Mutating a nanobody against a Micrococcales N-acetyltransferase

The target is an N-acetyltransferase from Micrococcales, or possibly one domain of it: MSDPVIEVTDNPAEHRYDITVDGAPAGFSAYRDTTAPRGGGSGSGEGDAPGGGSSDPAQQRILYHTVIDEAFSGQGLASRHTRDAIAASVTEGYRVVPLCPYVKSWVGKHDEFADHVDPVSSAHLALFS

The starting nanobody, numbered sequentially along its chain, is: QVQLQESGGGLVQAGGSLRLSCAASGNIPSFTINGWYRQAPGKEREFVAGIVDKFTYYADSVKGRFTISRDNAKNTVYLQMNSLKPEDTAVYYCAAFLFRSPQTYWGQGTQVTVSS

Predicted complex (target, then binder):
């Protein structure tokens, strides 16, 4: 008996990561993208010291709502989906903002992506206004 | 389809307290992002406080003085404002972001005036 096929895919038209189990919809993680307010600091004063960092504004992906369909609850899918959604976001060059309570709790328990997670700020909340 | 109604504003002396309420009516989904904003004359509307599930967020200017909370049984969001300062004088608006509509609903605003 083979294990079910679990896939997480980006759905950019709906601004979410979808999770499927053997092709059946099982949930999603909704996101909203923004540019960090004080991104690239390539002001003339800082110059290009050897090994200088990027001057481009950081791109942030806010994960704000996670849904796992009730039919699939209790199978660890929320944790699996959260990890995979973060990994996909990081792979695409985003810093992750964990506004979703489940994602916030998850990153508090797992350090795997700690260097790629930004704290939630008032500016992020203001985007939902 | 969702309506928000603020109450609890008024005139208070500096150092005093007020509690604002935001009652929601209509078809309210289980997931919402709730917030309080304020706008003083001649200034842009600014974020004051937000709540997502049990997590709360505050502007630096109000941390330690204001507390946001939500009573799901009453569909009401509160802003407890303590140690009020004249700089807190503004019209206060509540807001609710609903995932499925993807839009933000606003109340009509309630005036808070802090006299020195």

All structures and binding outcomes here come from computation, and none has been measured.

The first design mutates T to V at position 104 in the binder's CDR3, and predicted affinity is far lower. T104 hydrogen-bonds to the backbone of target F128 and rests against target S129, whereas the mutant has no reliably modelled placement. Valine is similar in size but lacks the hydroxyl, so this particular interface may depend on that bond. The starting design remains the parent, the best so far and the base for further mutation.

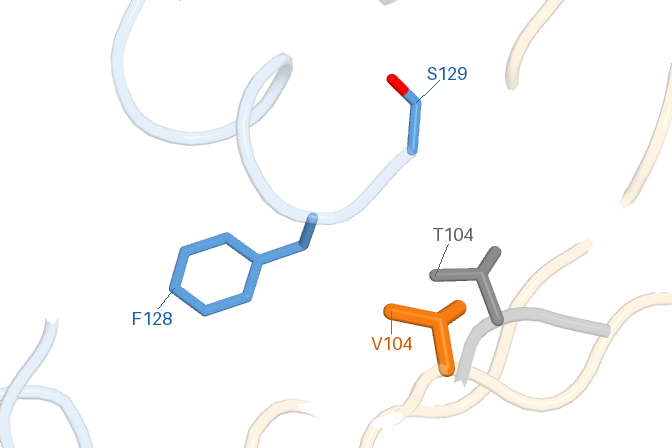
T to V at position 104 near target F128 and S129, with the old side chain gray, the new one orange and target residues blue. In every panel, a dashed line is a polar contact in that particular model; the text goes by what most predictions agree on, which may be fewer bonds.

Mutating Y to L at position 57, in CDR2, is predicted to weaken binding greatly. The tyrosine lies against target L99, V120 and L125, and with leucine the modelled complex becomes uncertain. A broad ring probably covers this hydrophobic patch in a way that a smaller, branched side chain cannot. Y57 stays.

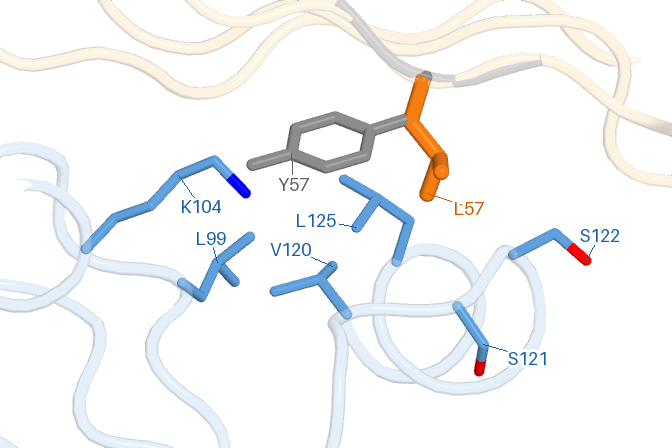
Y to L at position 57, laid onto the parent's pose, near target L99, V120 and L125.

With F to Y at position 99, in CDR3, the design outperforms the parent in silico. Both rings touch target F28, A30, Y64 and H65, so the contacts do not explain the gain. Tyrosine may suit this partly polar surface by keeping the ring while adding a hydroxyl. This design becomes the parent.

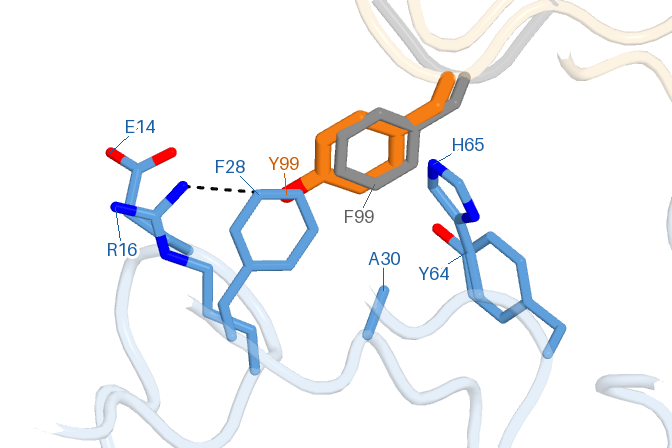
F to Y at position 99, with target F28, A30, Y64 and H65.

The next design combines F to D at position 31 in CDR1 with F to D at position 55 in CDR2, and predicted affinity is higher. F31 lies against target Y64 and H65, while D31 hydrogen-bonds to H65. F55 touches target P101 and K104, while D55 stays against K104 and forms a salt bridge with it. Elsewhere, binder Y57 loses target L99, and binder Y99 loses target A30 and Y64. Polar partners plausibly suit the histidine and lysine better than phenyl rings do, although neither mutation can be credited alone. Both are carried forward.

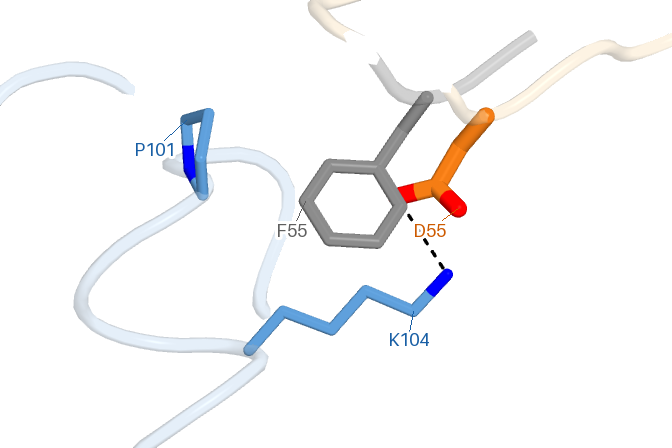
F to D at position 55, beside target P101 and K104.

A design with V to L at position 52, in CDR2, ranks lower. In this parent V52 touches target P101. Leucine reaches target L99 as well, and binder D31 settles against target H65. These added contacts do not account for the drop, though the longer side chain may fit the space less comfortably. The parent keeps valine.

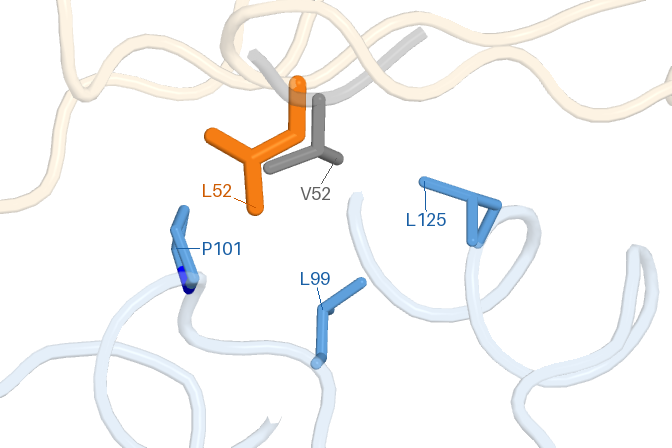
V to L at position 52, among target L99, P101 and L125.

Together, Y to D at position 58 in CDR2, R to A at position 100 and P to R at position 102, both in CDR3, are predicted to strengthen binding. Either residue at position 58 only grazes target S122, and neither at position 100 has a lasting contact. Unlike the proline, R102 engages the target, forming a salt bridge with E14, though it also sits near the positive R16. Binder Y99 regains target Y64. The salt bridge is a plausible source of the gain, but no design isolates it. All three mutations enter the parent.

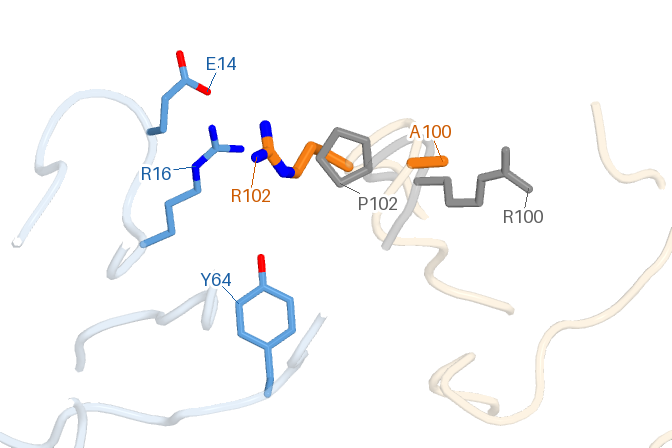
P to R at position 102 and R to A at position 100, with target E14, R16 and Y64.

Combining S to R at position 30 in CDR1 with F to Y at position 97 and T to V at position 104 in CDR3 leaves predicted affinity about the same. Position 30 has no stable target partner before or after. Y97 keeps the phenylalanine's contact with target F128 but loses target Y64. V104 still touches target S129, without the backbone hydrogen bond. The valine that is so costly in the starting design is thus tolerated here, perhaps because the newer polar contacts help hold the interface, or because the accompanying mutations compensate. The parent is unchanged.

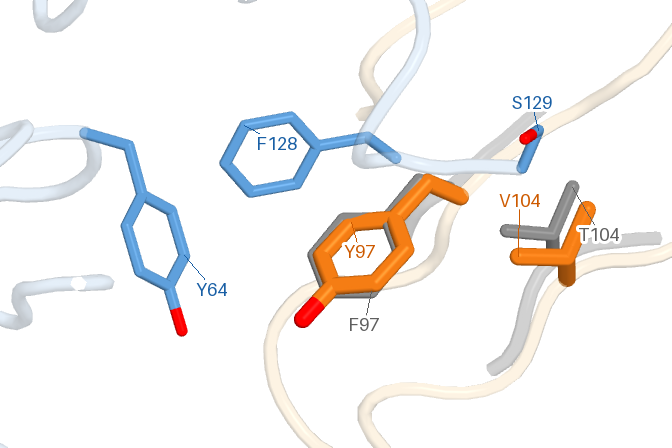
F to Y at position 97 and T to V at position 104, near target Y64, F128 and S129.

The design with I to M at position 33 in CDR1, D to E at position 55 and F to Q at position 97 ranks far lower. In the parent, I33 and F97 both press against target F128, F97 also meets target Y64, and D55 pairs with target K104. The mutant cannot be placed with confidence. Since glutamate keeps the charge, disturbed hydrophobic packing around F128 is a reasonable suspect, but the effects cannot be separated. None of the mutations is kept.

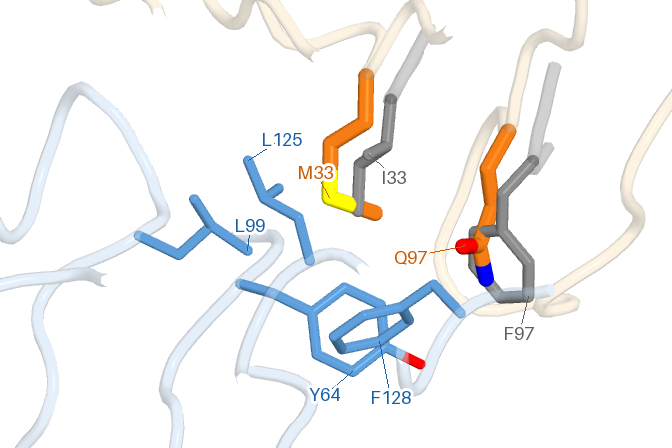
I to M at position 33 and F to Q at position 97, with target Y64, L99, L125 and F128.

Pairing V to P at position 52 with F to Y at position 97 is predicted to be very damaging. V52 touches target L99 and P101 in the current parent, while proline touches L99 and L125. Y97 again loses target Y64. Binder D55 also stops resting against target K104, and binder T104 loses its backbone hydrogen bond. Because Y97 appears in a tolerated design, suspicion falls on proline, whose constrained backbone could reshape CDR2. The parent stands.

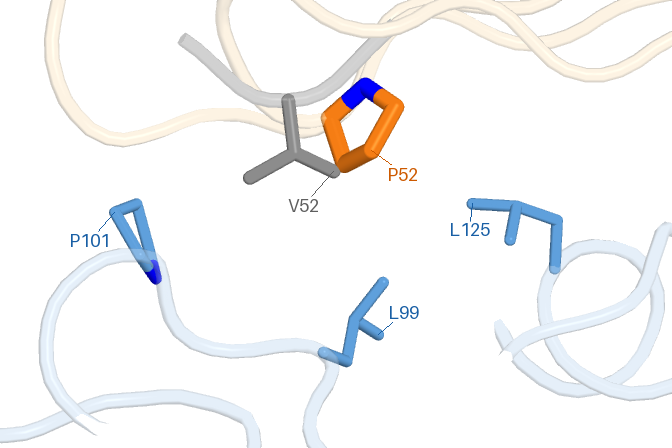
V to P at position 52, near target L99, P101 and L125.

Mutating Y to P at position 99 is predicted to be tolerated, ranking about level with the parent. Proline retains target Y64 and H65 but gives up F28 and A30, and binder T104 loses its hydrogen bond. Meanwhile binder Y57 gains contact with target S121 and S122, which may offset those losses. With no clear advantage to proline, Y99 stays.

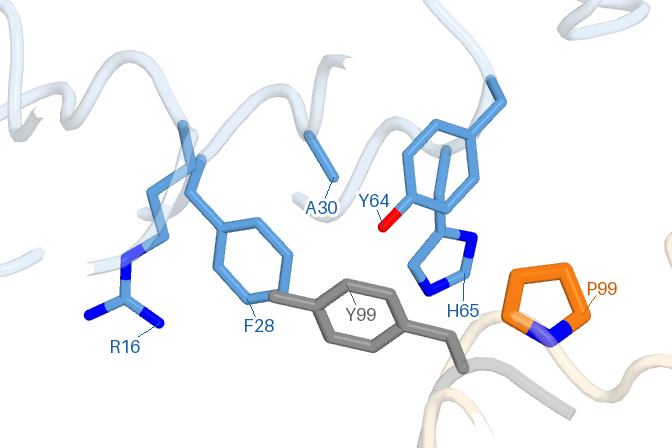
Y to P at position 99, with target F28, A30, Y64 and H65.

Predicted affinity is far lower with I to E at position 33. The isoleucine sits against target F128, and the glutamate variant yields no trustworthy binding geometry. Burying a carboxylate beside a phenyl ring would strip away its water without supplying a charged partner, which likely explains the result. The mutation is dropped.

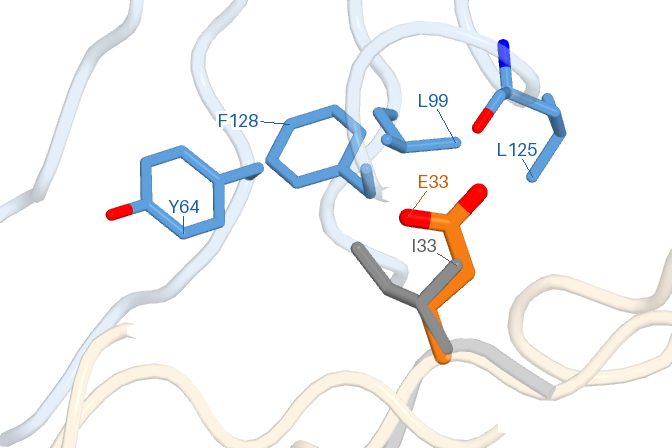
I to E at position 33, laid onto the parent's pose, near target L99, L125 and F128.

The design carrying Y to I at position 99 underperforms in silico. Like proline, isoleucine keeps target Y64 and H65, loses F28 and A30, and costs binder T104 its hydrogen bond, so those changes alone cannot explain the drop. The difference may lie elsewhere: binder V52 loses target L99, binder F97 loses target Y64, and binder Y57 gains nothing in return. The parent retains tyrosine.

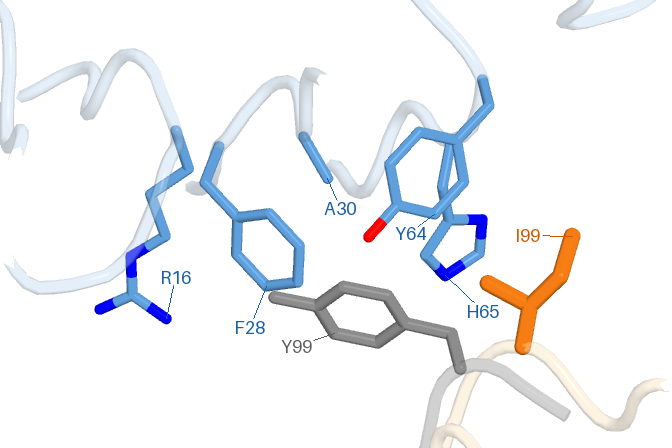
Y to I at position 99, beside target F28, A30, Y64 and H65.

Making Y to F at position 57 together with Y to F at position 99 is predicted to weaken binding. In this parent Y57 hydrogen-bonds to target K104 and lies against target V120 and L125. F57 keeps that packing and adds target S121 and S122, but cannot form the bond. F99 loses target F28 and A30, while binder I33 gains target L125 and binder V52 loses target P101. The outcome agrees with the earlier preference for Y99, so the value of the Y57 hydroxyl remains uncertain. Both tyrosines stay.

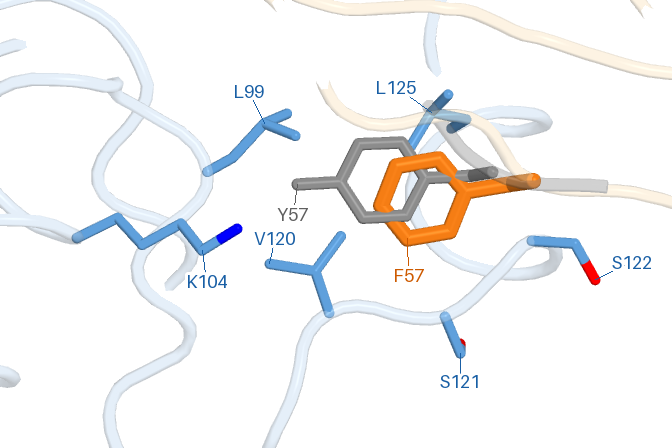
Y to F at position 57, with target K104, V120, S121, S122 and L125.

With D to Y at position 53 in CDR2, F to V at position 97 and T to S at position 104, the design ranks far lower. D53 touches target P101, but Y53 finds no lasting partner. V97 keeps target F128 and loses Y64, and S104 merely brushes target S129, without the backbone bond. Binder I33 and V52 gain target L125 and binder Y57 gains target S121, while V52 leaves target P101 and binder D55 no longer lies against target K104. This suggests a shifted interface, with no single mutation clearly responsible. The parent is kept.

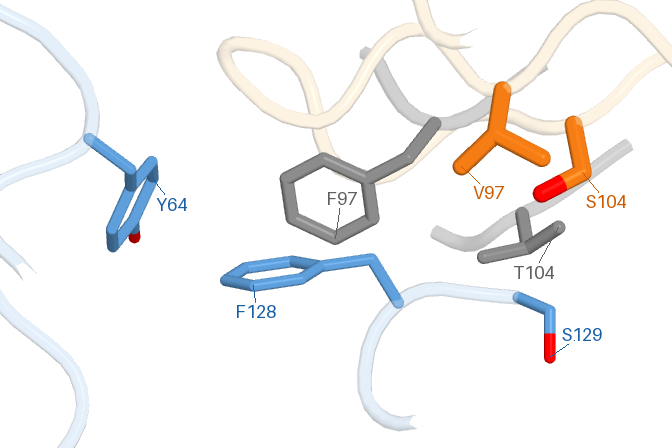
F to V at position 97 and T to S at position 104, near target Y64, F128 and S129.

A design with D to Y at position 58, Y to P at position 99 and T to V at position 104 performs about the same as the parent in silico. Position 58 still only skims target S122. P99 holds target Y64 and H65 without F28 and A30, V104 touches target S129 without the backbone bond, and binder V52 loses target L99. The contacts do not show why these losses are tolerated, though the outcome echoes the other P99 and V104 designs made from this parent. The mutations are not adopted.

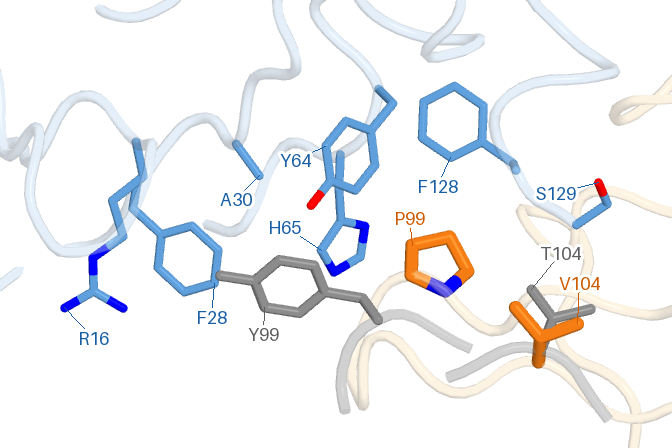
Y to P at position 99 and T to V at position 104, with target F28, Y64, H65, F128 and S129.

The best design overall differs from the start by carrying D31, D55, D58, Y99, A100 and R102. Its predicted affinity is far higher, and its interface is modelled with confidence. Its sequence is: QVQLQESGGGLVQAGGSLRLSCAASGNIPSDTINGWYRQAPGKEREFVAGIVDKDTYDADSVKGRFTISRDNAKNTVYLQMNSLKPEDTAVYYCAAFLYASRQTYWGQGTQVTVSS

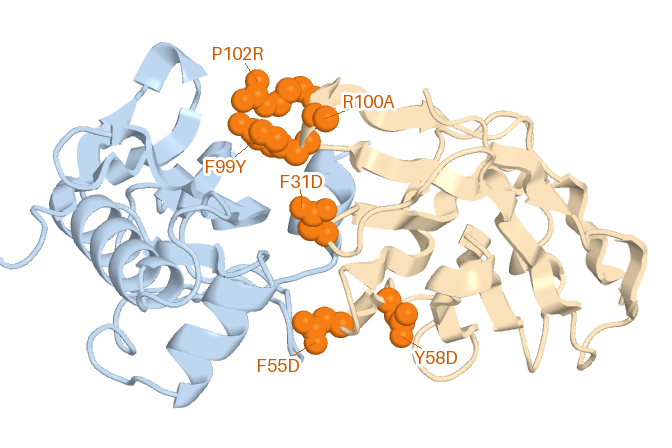
The whole final complex, with the target pale blue, the binder pale orange and side chains that differ from the start as orange spheres.

Against this target, the predictions favor a hydrophobic core supported by matched polar contacts. Binder I33 and F97 supply nonpolar side chains for target F128, a compact V52 meets target L99 and P101, and an aromatic Y57 covers target V120 and L125. At binder position 99, facing target F28, A30, Y64 and H65, tyrosine ranks above phenylalanine and isoleucine, with proline about level. Framework residues Y37, F47 and W106 contact the target's C-terminal stretch, but their preferences are untested.

The favored polar residues, whose gains come only in combinations, are binder D31 for target H65, D55 for target K104 and R102 for target E14. Threonine is the safer choice at position 104, where it bonds to the target backbone, although valine is tolerated in some later designs. The predictions argue against a negative charge at position 33 and leucine at position 52 or 57. Less certainly, since other mutations accompany them, they also disfavor proline at position 52 and the loss of the aromatic ring at position 97.